Antibody mutations against a TIGR00725 family protein

The target is a TIGR00725 family protein, with this sequence: MRKVIVSIIGPSQPSKEVAETAYQVGKLVGARGWVLLSGGRTGVAEWASRGAKESGGLTVGVLPEATPESANPYIDIAIPSGMHEARNFIVVNAADAVIAIGTSFGTISEMAMALRIGKFMVGLHIPKPFILPVREVDSPEEAVSIVAEYLEGRKR

Starting antibody, with heavy (HC) and light (LC) variable domains each numbered sequentially: VH: QVQLQQSGAELVRAGSSVKMSCKASGYTFTKHEINWVKQRPGQGLEWIGYIFPGNGGTSYNEKFKGKTTLTVDRSSSTAYMQLRSLTSEDAAVYFCARRSLEREKGKIYAMDSWGQGTTLTVSS VL: DIQMTQTTSSLSASLGDRVTISCRASQDVYAFVNWYQQKPDGTVKLLIYYSSNLASGVPSRFSGSGSGTDYSLTISNLEHEDIATYFCQQDFSIERTFGGGTKLEIK

All structures and binding effects here are computed predictions, not measurements, and may be mistaken.

Trial 1. Does LC p.Ser93Thr favour binding or disfavour it?

Result: It is predicted to disfavour it. In CDR-L3, serine only grazes target Glu20, Tyr23 and Gln24, whereas threonine packs against Glu20. Elsewhere, HC Lys65 nears the like-charged target Lys16 and HC Arg103 stops packing against target Asp76, which may outweigh the gain. The starting design stays.

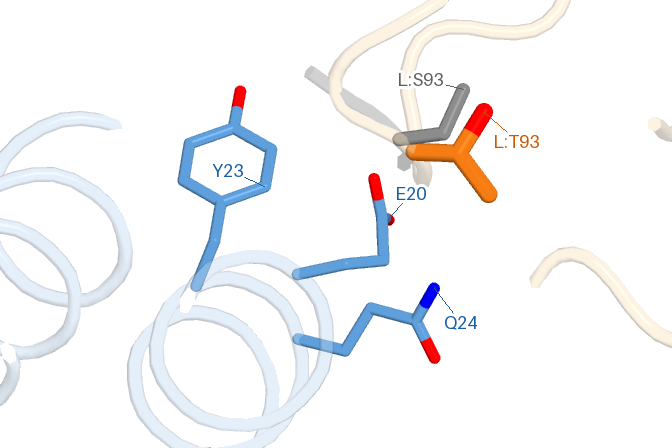
LC p.Ser93Thr beside target Glu20, Tyr23 and Gln24, with the old side chain gray, the new one orange and target residues blue. Only one of the repeated predictions is pictured each time, with dashes for its possible hydrogen bonds; the text counts only contacts that most of the models share.

Trial 2. What is the verdict on HC p.Arg99Glu with LC p.Phe32Arg and p.Ile94Thr?

Result: Highly detrimental, by prediction, and all are dropped. HC Arg99 (CDR-H3) had a salt bridge to target Glu54, LC Phe32 (CDR-L1) lay against target Lys27 and Ser55, and LC Ile94 (CDR-L3) against target Ala19, Glu20, Tyr23 and Trp47. No reliable pose emerges, so charge repulsion and lost hydrophobic packing are only plausible causes.

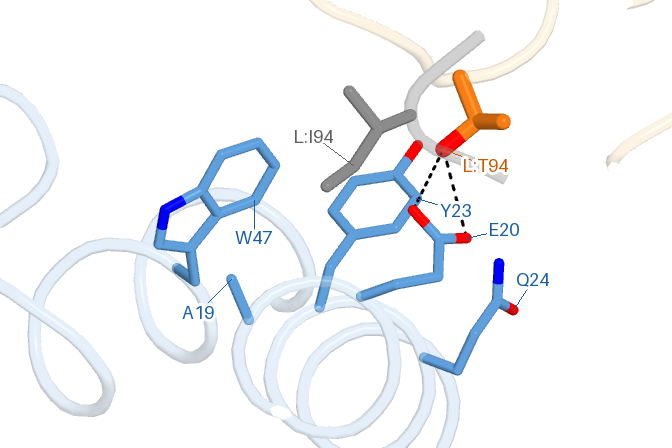
LC p.Ile94Thr near target Glu20, Tyr23 and Trp47.

Trial 3. Does HC p.Ile108Gly disrupt association with the target?

Result: No, predicted association is promoted, and the mutation is kept. Neither residue at this CDR-H3 position steadily touches the target. HC Leu101 gains packing on target Lys53, while HC Arg103 loses its packing on target Asp76. Glycine may let the loop settle differently, an indirect effect.

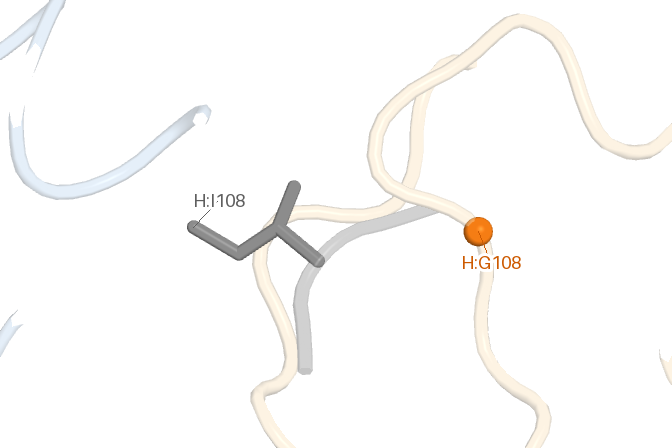
HC p.Ile108Gly, with the old binder laid onto the new pose and no target residue close enough to draw.

Trial 4. Could you tell me whether HC p.Tyr50Val with LC p.Phe92Gln and p.Ser93Trp improves affinity?

Result: No, predicted affinity drops steeply from the best design so far, and none is kept. HC Tyr50 (CDR-H2) had packed against and hydrogen-bonded to target Arg50, and LC Phe92 (CDR-L3) had covered target Gln24 and Leu28. Losing those rings or adding bulk at LC 93 could be responsible, but the pose is too uncertain to say.

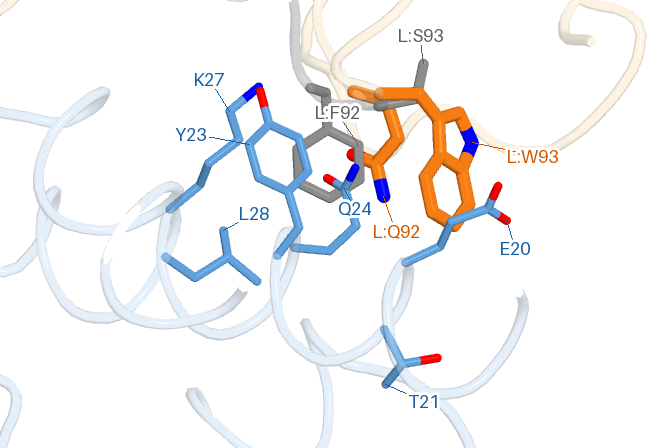
LC p.Phe92Gln and p.Ser93Trp near target Glu20, Gln24 and Leu28.

Trial 5. Does LC p.Asp91Ser reduce how well the binder holds onto the target?

Result: No, the modelled hold is about the same, and aspartate stays. This CDR-L3 position loses its salt bridge to target Lys27 but retains backbone hydrogen bonds to target Tyr23 and Lys27. The charge seems dispensable, perhaps offset by a new hydrogen bond from HC Tyr109 to the target Ser55 backbone.

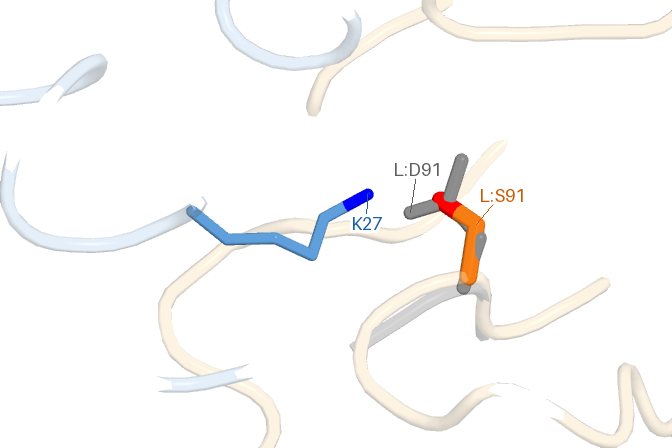
LC p.Asp91Ser beside target Lys27.

Trial 6. Should I worry that HC p.Glu33Asp might wreck binding?

Result: No, it is expected to enhance it, and is carried forward. In the best design so far, this CDR-H1 glutamate hydrogen-bonds to target Tyr74. Aspartate instead makes a salt bridge to target Arg50, as glutamate did in the starting design. The shorter acid may be better placed for that pairing, though it remains near the like-charged target Glu54 and HC Arg103 loses its salt bridge to target Asp76.

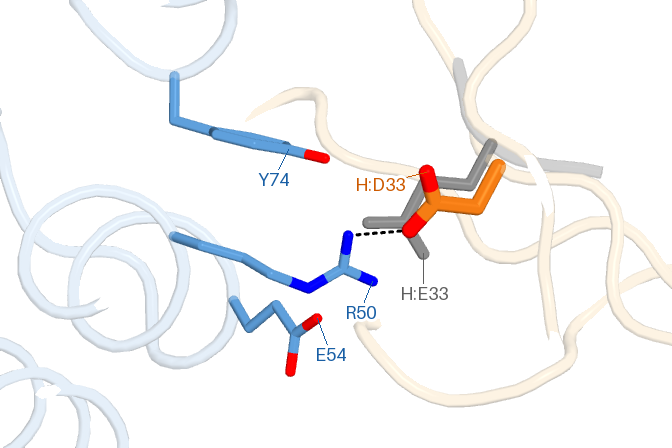
HC p.Glu33Asp with target Arg50, Glu54 and Tyr74.

Trial 7. Does LC p.Phe32Trp favour binding or disfavour it?

Result: It disfavours it in the prediction, so phenylalanine stays. Both rings rest on target Lys27 and Ser55. With tryptophan, however, HC Arg99 stops packing on target Glu54 and LC Asp91 loses its backbone hydrogen bond to target Tyr23. The larger ring probably nudges its neighbours out of place.

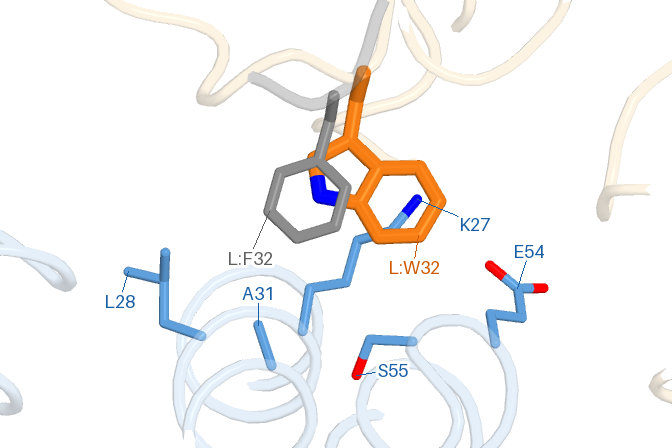
LC p.Phe32Trp near target Lys27, Glu54 and Ser55.

Trial 8. What is the verdict on HC p.Gly106Gln and p.Tyr109Gly with LC p.Asp91Ser?

Result: Detrimental, as computed, and the set is discarded. In CDR-H3, Gln106 reaches target Glu54, Ser55 and Gly56, where glycine had no steady contact. Removing the HC Tyr109 ring sacrifices its packing on target Ser55 and Gly56, and LC Ser91 keeps only the backbone bond to target Lys27. Since that serine was neutral earlier, suspicion falls on the HC mutations or the combination.

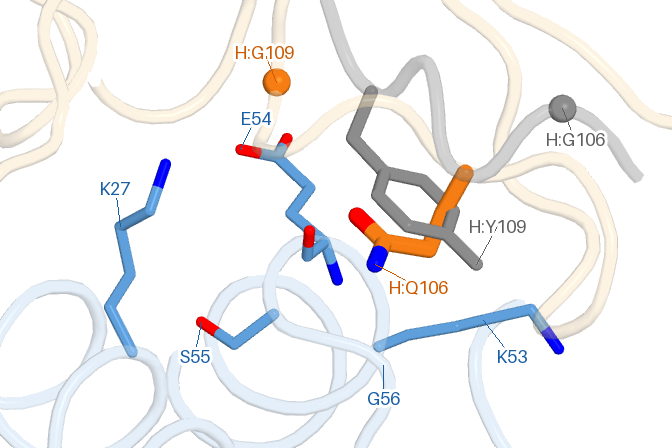
HC p.Gly106Gln and p.Tyr109Gly near target Glu54, Ser55 and Gly56, with the old binder laid onto the new pose.

Trial 9. Do HC p.Phe52Tyr and p.Leu101Glu with LC p.Ile94Tyr disrupt association?

Result: Yes, modelled association is severely disrupted, and none is kept. HC Tyr52 (CDR-H2) still meets target Pro73. HC Glu101 (CDR-H3) loses leucine's packing on target Lys53 and Tyr74, while LC Tyr94 retains isoleucine's packing partners but not its backbone bond to target Glu20. The salt bridge from HC Asp33 to target Arg50 also disappears. Any of these losses could contribute.

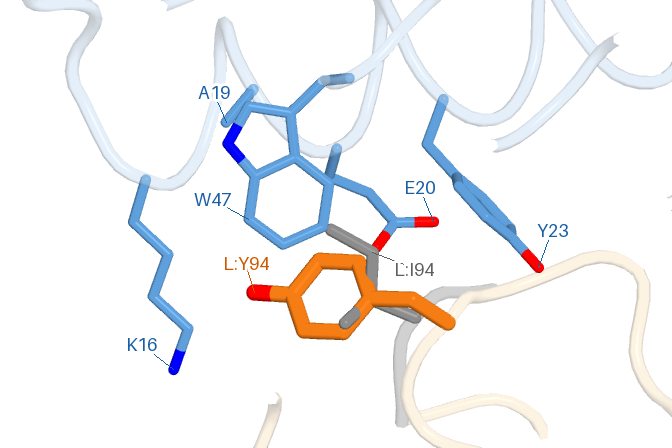
LC p.Ile94Tyr near target Glu20, Tyr23 and Trp47.

Trial 10. Could you tell me whether HC p.Leu101Val improves affinity?

Result: No, predicted affinity drops, and leucine stays. Valine packs on target Glu54 instead of Lys53 and Tyr74, and LC Asp91 loses its backbone bond to target Tyr23. Taken with the glutamate variant, this suggests the site needs both hydrophobic character and leucine's reach.

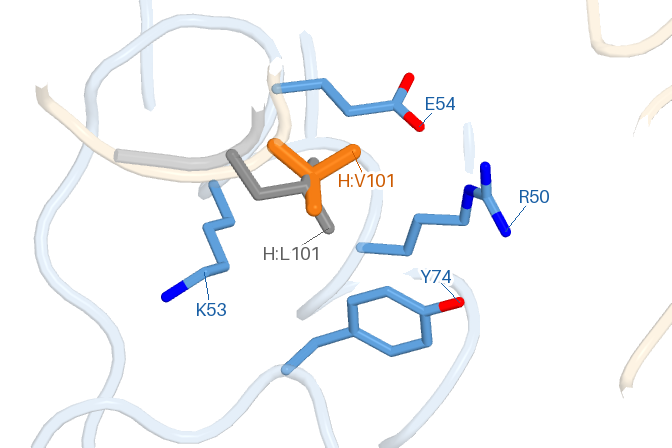
HC p.Leu101Val with target Lys53, Glu54 and Tyr74.

Trial 11. Does HC p.Phe52Ile reduce the binder's hold?

Result: Yes, the computed hold is reduced, so phenylalanine stays. Isoleucine touches target Tyr74 but gives up target Pro73. Aromatic rings stack well against proline, which a branched aliphatic side chain probably cannot match here.

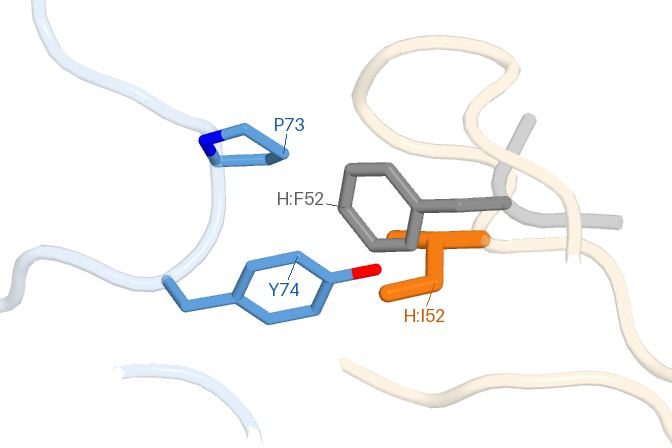
HC p.Phe52Ile beside target Pro73 and Tyr74.

Trial 12. Should I worry that HC p.Ser59Trp with LC p.Phe92His and p.Ile94Tyr might wreck binding?

Result: Yes, binding is predicted to worsen greatly, and all are dropped. HC Ser59 (CDR-H2) had just brushed target Trp47, which LC Ile94 also contacts, so enlarging both could crowd it. Histidine is also more polar than the phenylalanine that covered target Leu28. Without a dependable pose, these remain conjectures.

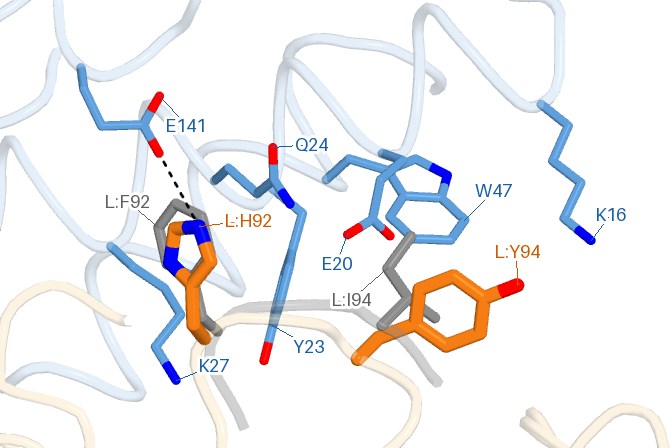
LC p.Ile94Tyr and p.Phe92His near target Tyr23, Gln24 and Trp47.

Trial 13. Does LC p.Tyr30Arg favour binding or disfavour it?

Result: It is predicted to disfavour it strongly, and tyrosine stays. Arginine at this CDR-L1 position preserves the packing on target Leu28 and Glu141 and even adds a salt bridge to Glu141. The contacts do not explain the loss, though a flat ring may suit the leucine better than a flexible, charged chain.

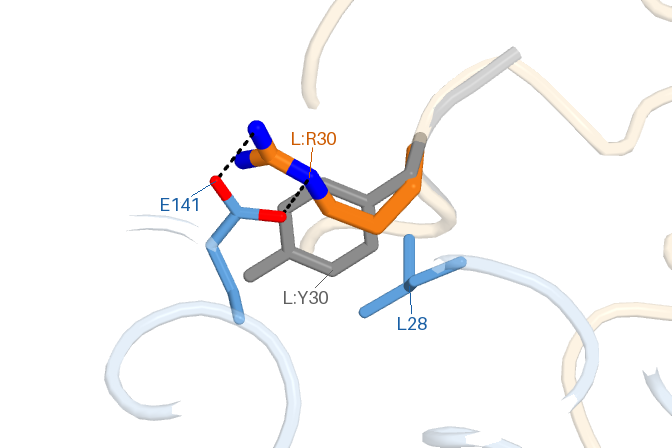
LC p.Tyr30Arg beside target Leu28 and Glu141.

Trial 14. What is the verdict on HC p.Phe52Asn, p.Asn55Leu and p.Tyr109Phe?

Result: Detrimental, in the model, and none is retained. HC Asn52 trades packing on target Pro73 for a hydrogen bond to target Tyr74. HC Leu55 (CDR-H2) touches Pro73 as asparagine did, and HC Phe109 shifts from target Ser55 to Glu54 while keeping Gly56. Losing the ring at HC 52 echoes trial 11, but its share is not isolated.

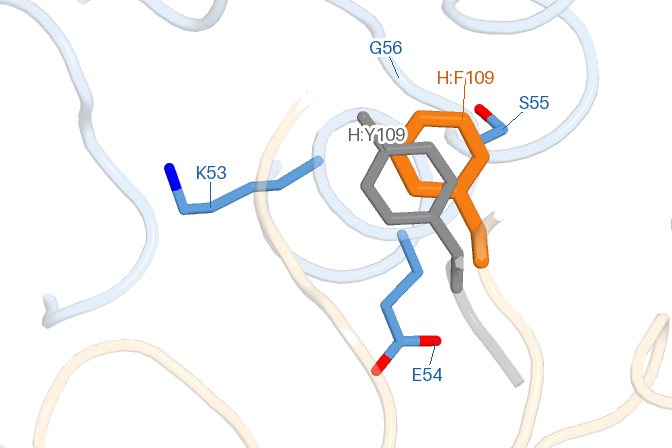
HC p.Tyr109Phe near target Glu54, Ser55 and Gly56.

Trial 15. Do HC p.Gly54Leu and p.Ser100Pro with LC p.Ser51Ala disrupt association?

Result: No, predicted association is promoted, and all are kept. HC Leu54 (CDR-H2) adds hydrophobic packing on target Pro73, where glycine had no steady contact. HC 100 (CDR-H3) and LC 51 (CDR-L2) make none before or after, though proline may stiffen its loop. HC Leu101 moves from target Tyr74 to Arg50 and gains a backbone bond to target Lys53, while HC Tyr50 loses its hydrogen bond to target Arg50. The credit cannot be divided among the mutations.

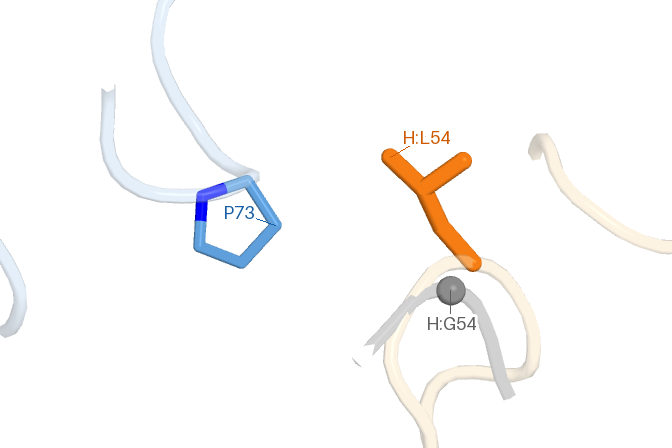
HC p.Gly54Leu beside target Pro73.

The best design overall carries HC p.Glu33Asp, p.Gly54Leu, p.Ser100Pro and p.Ile108Gly with LC p.Ser51Ala, and is predicted to bind far better than the start, with a confidently modelled interface.

Its sequence is: VH: QVQLQQSGAELVRAGSSVKMSCKASGYTFTKHDINWVKQRPGQGLEWIGYIFPLNGGTSYNEKFKGKTTLTVDRSSSTAYMQLRSLTSEDAAVYFCARRPLEREKGKGYAMDSWGQGTTLTVSS VL: DIQMTQTTSSLSASLGDRVTISCRASQDVYAFVNWYQQKPDGTVKLLIYYASNLASGVPSRFSGSGSGTDYSLTISNLEHEDIATYFCQQDFSIERTFGGGTKLEIK

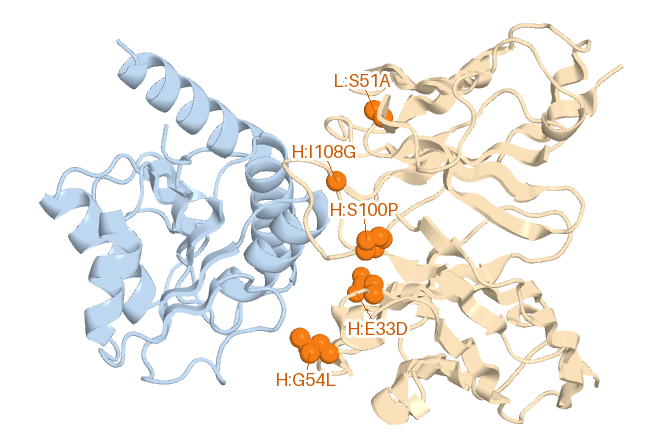
The final complex, with the target pale blue, the binder pale orange and side chains that differ from the start as orange spheres.

On this target's helical face, the predictions favour aromatic and hydrophobic cover: LC Tyr30 on target Leu28 and Glu141, and LC Phe32 on target Lys27 and Ser55. LC Phe92 over target Leu28 and LC Ile94 against target Tyr23 and Trp47 also look worth keeping, though they were changed only in combinations. Target Pro73, in a loop, is best met by a ring at HC 52, probably helped by leucine at HC 54.

Around target Arg50, Lys53 and Glu54, the predictions favour a short acid at HC 33 and leucine at HC 101. HC Tyr50 packs on target Arg50, while HC Arg99 and LC Arg96 pair with target Glu54. Glycine is preferred to isoleucine at HC 108, and LC 91 seems to need no charge. The changes to avoid are extra bulk at LC 32 or 93, a shorter side chain at HC 101, and giving up the ring at HC 52 or LC 30, even when a new salt bridge is on offer.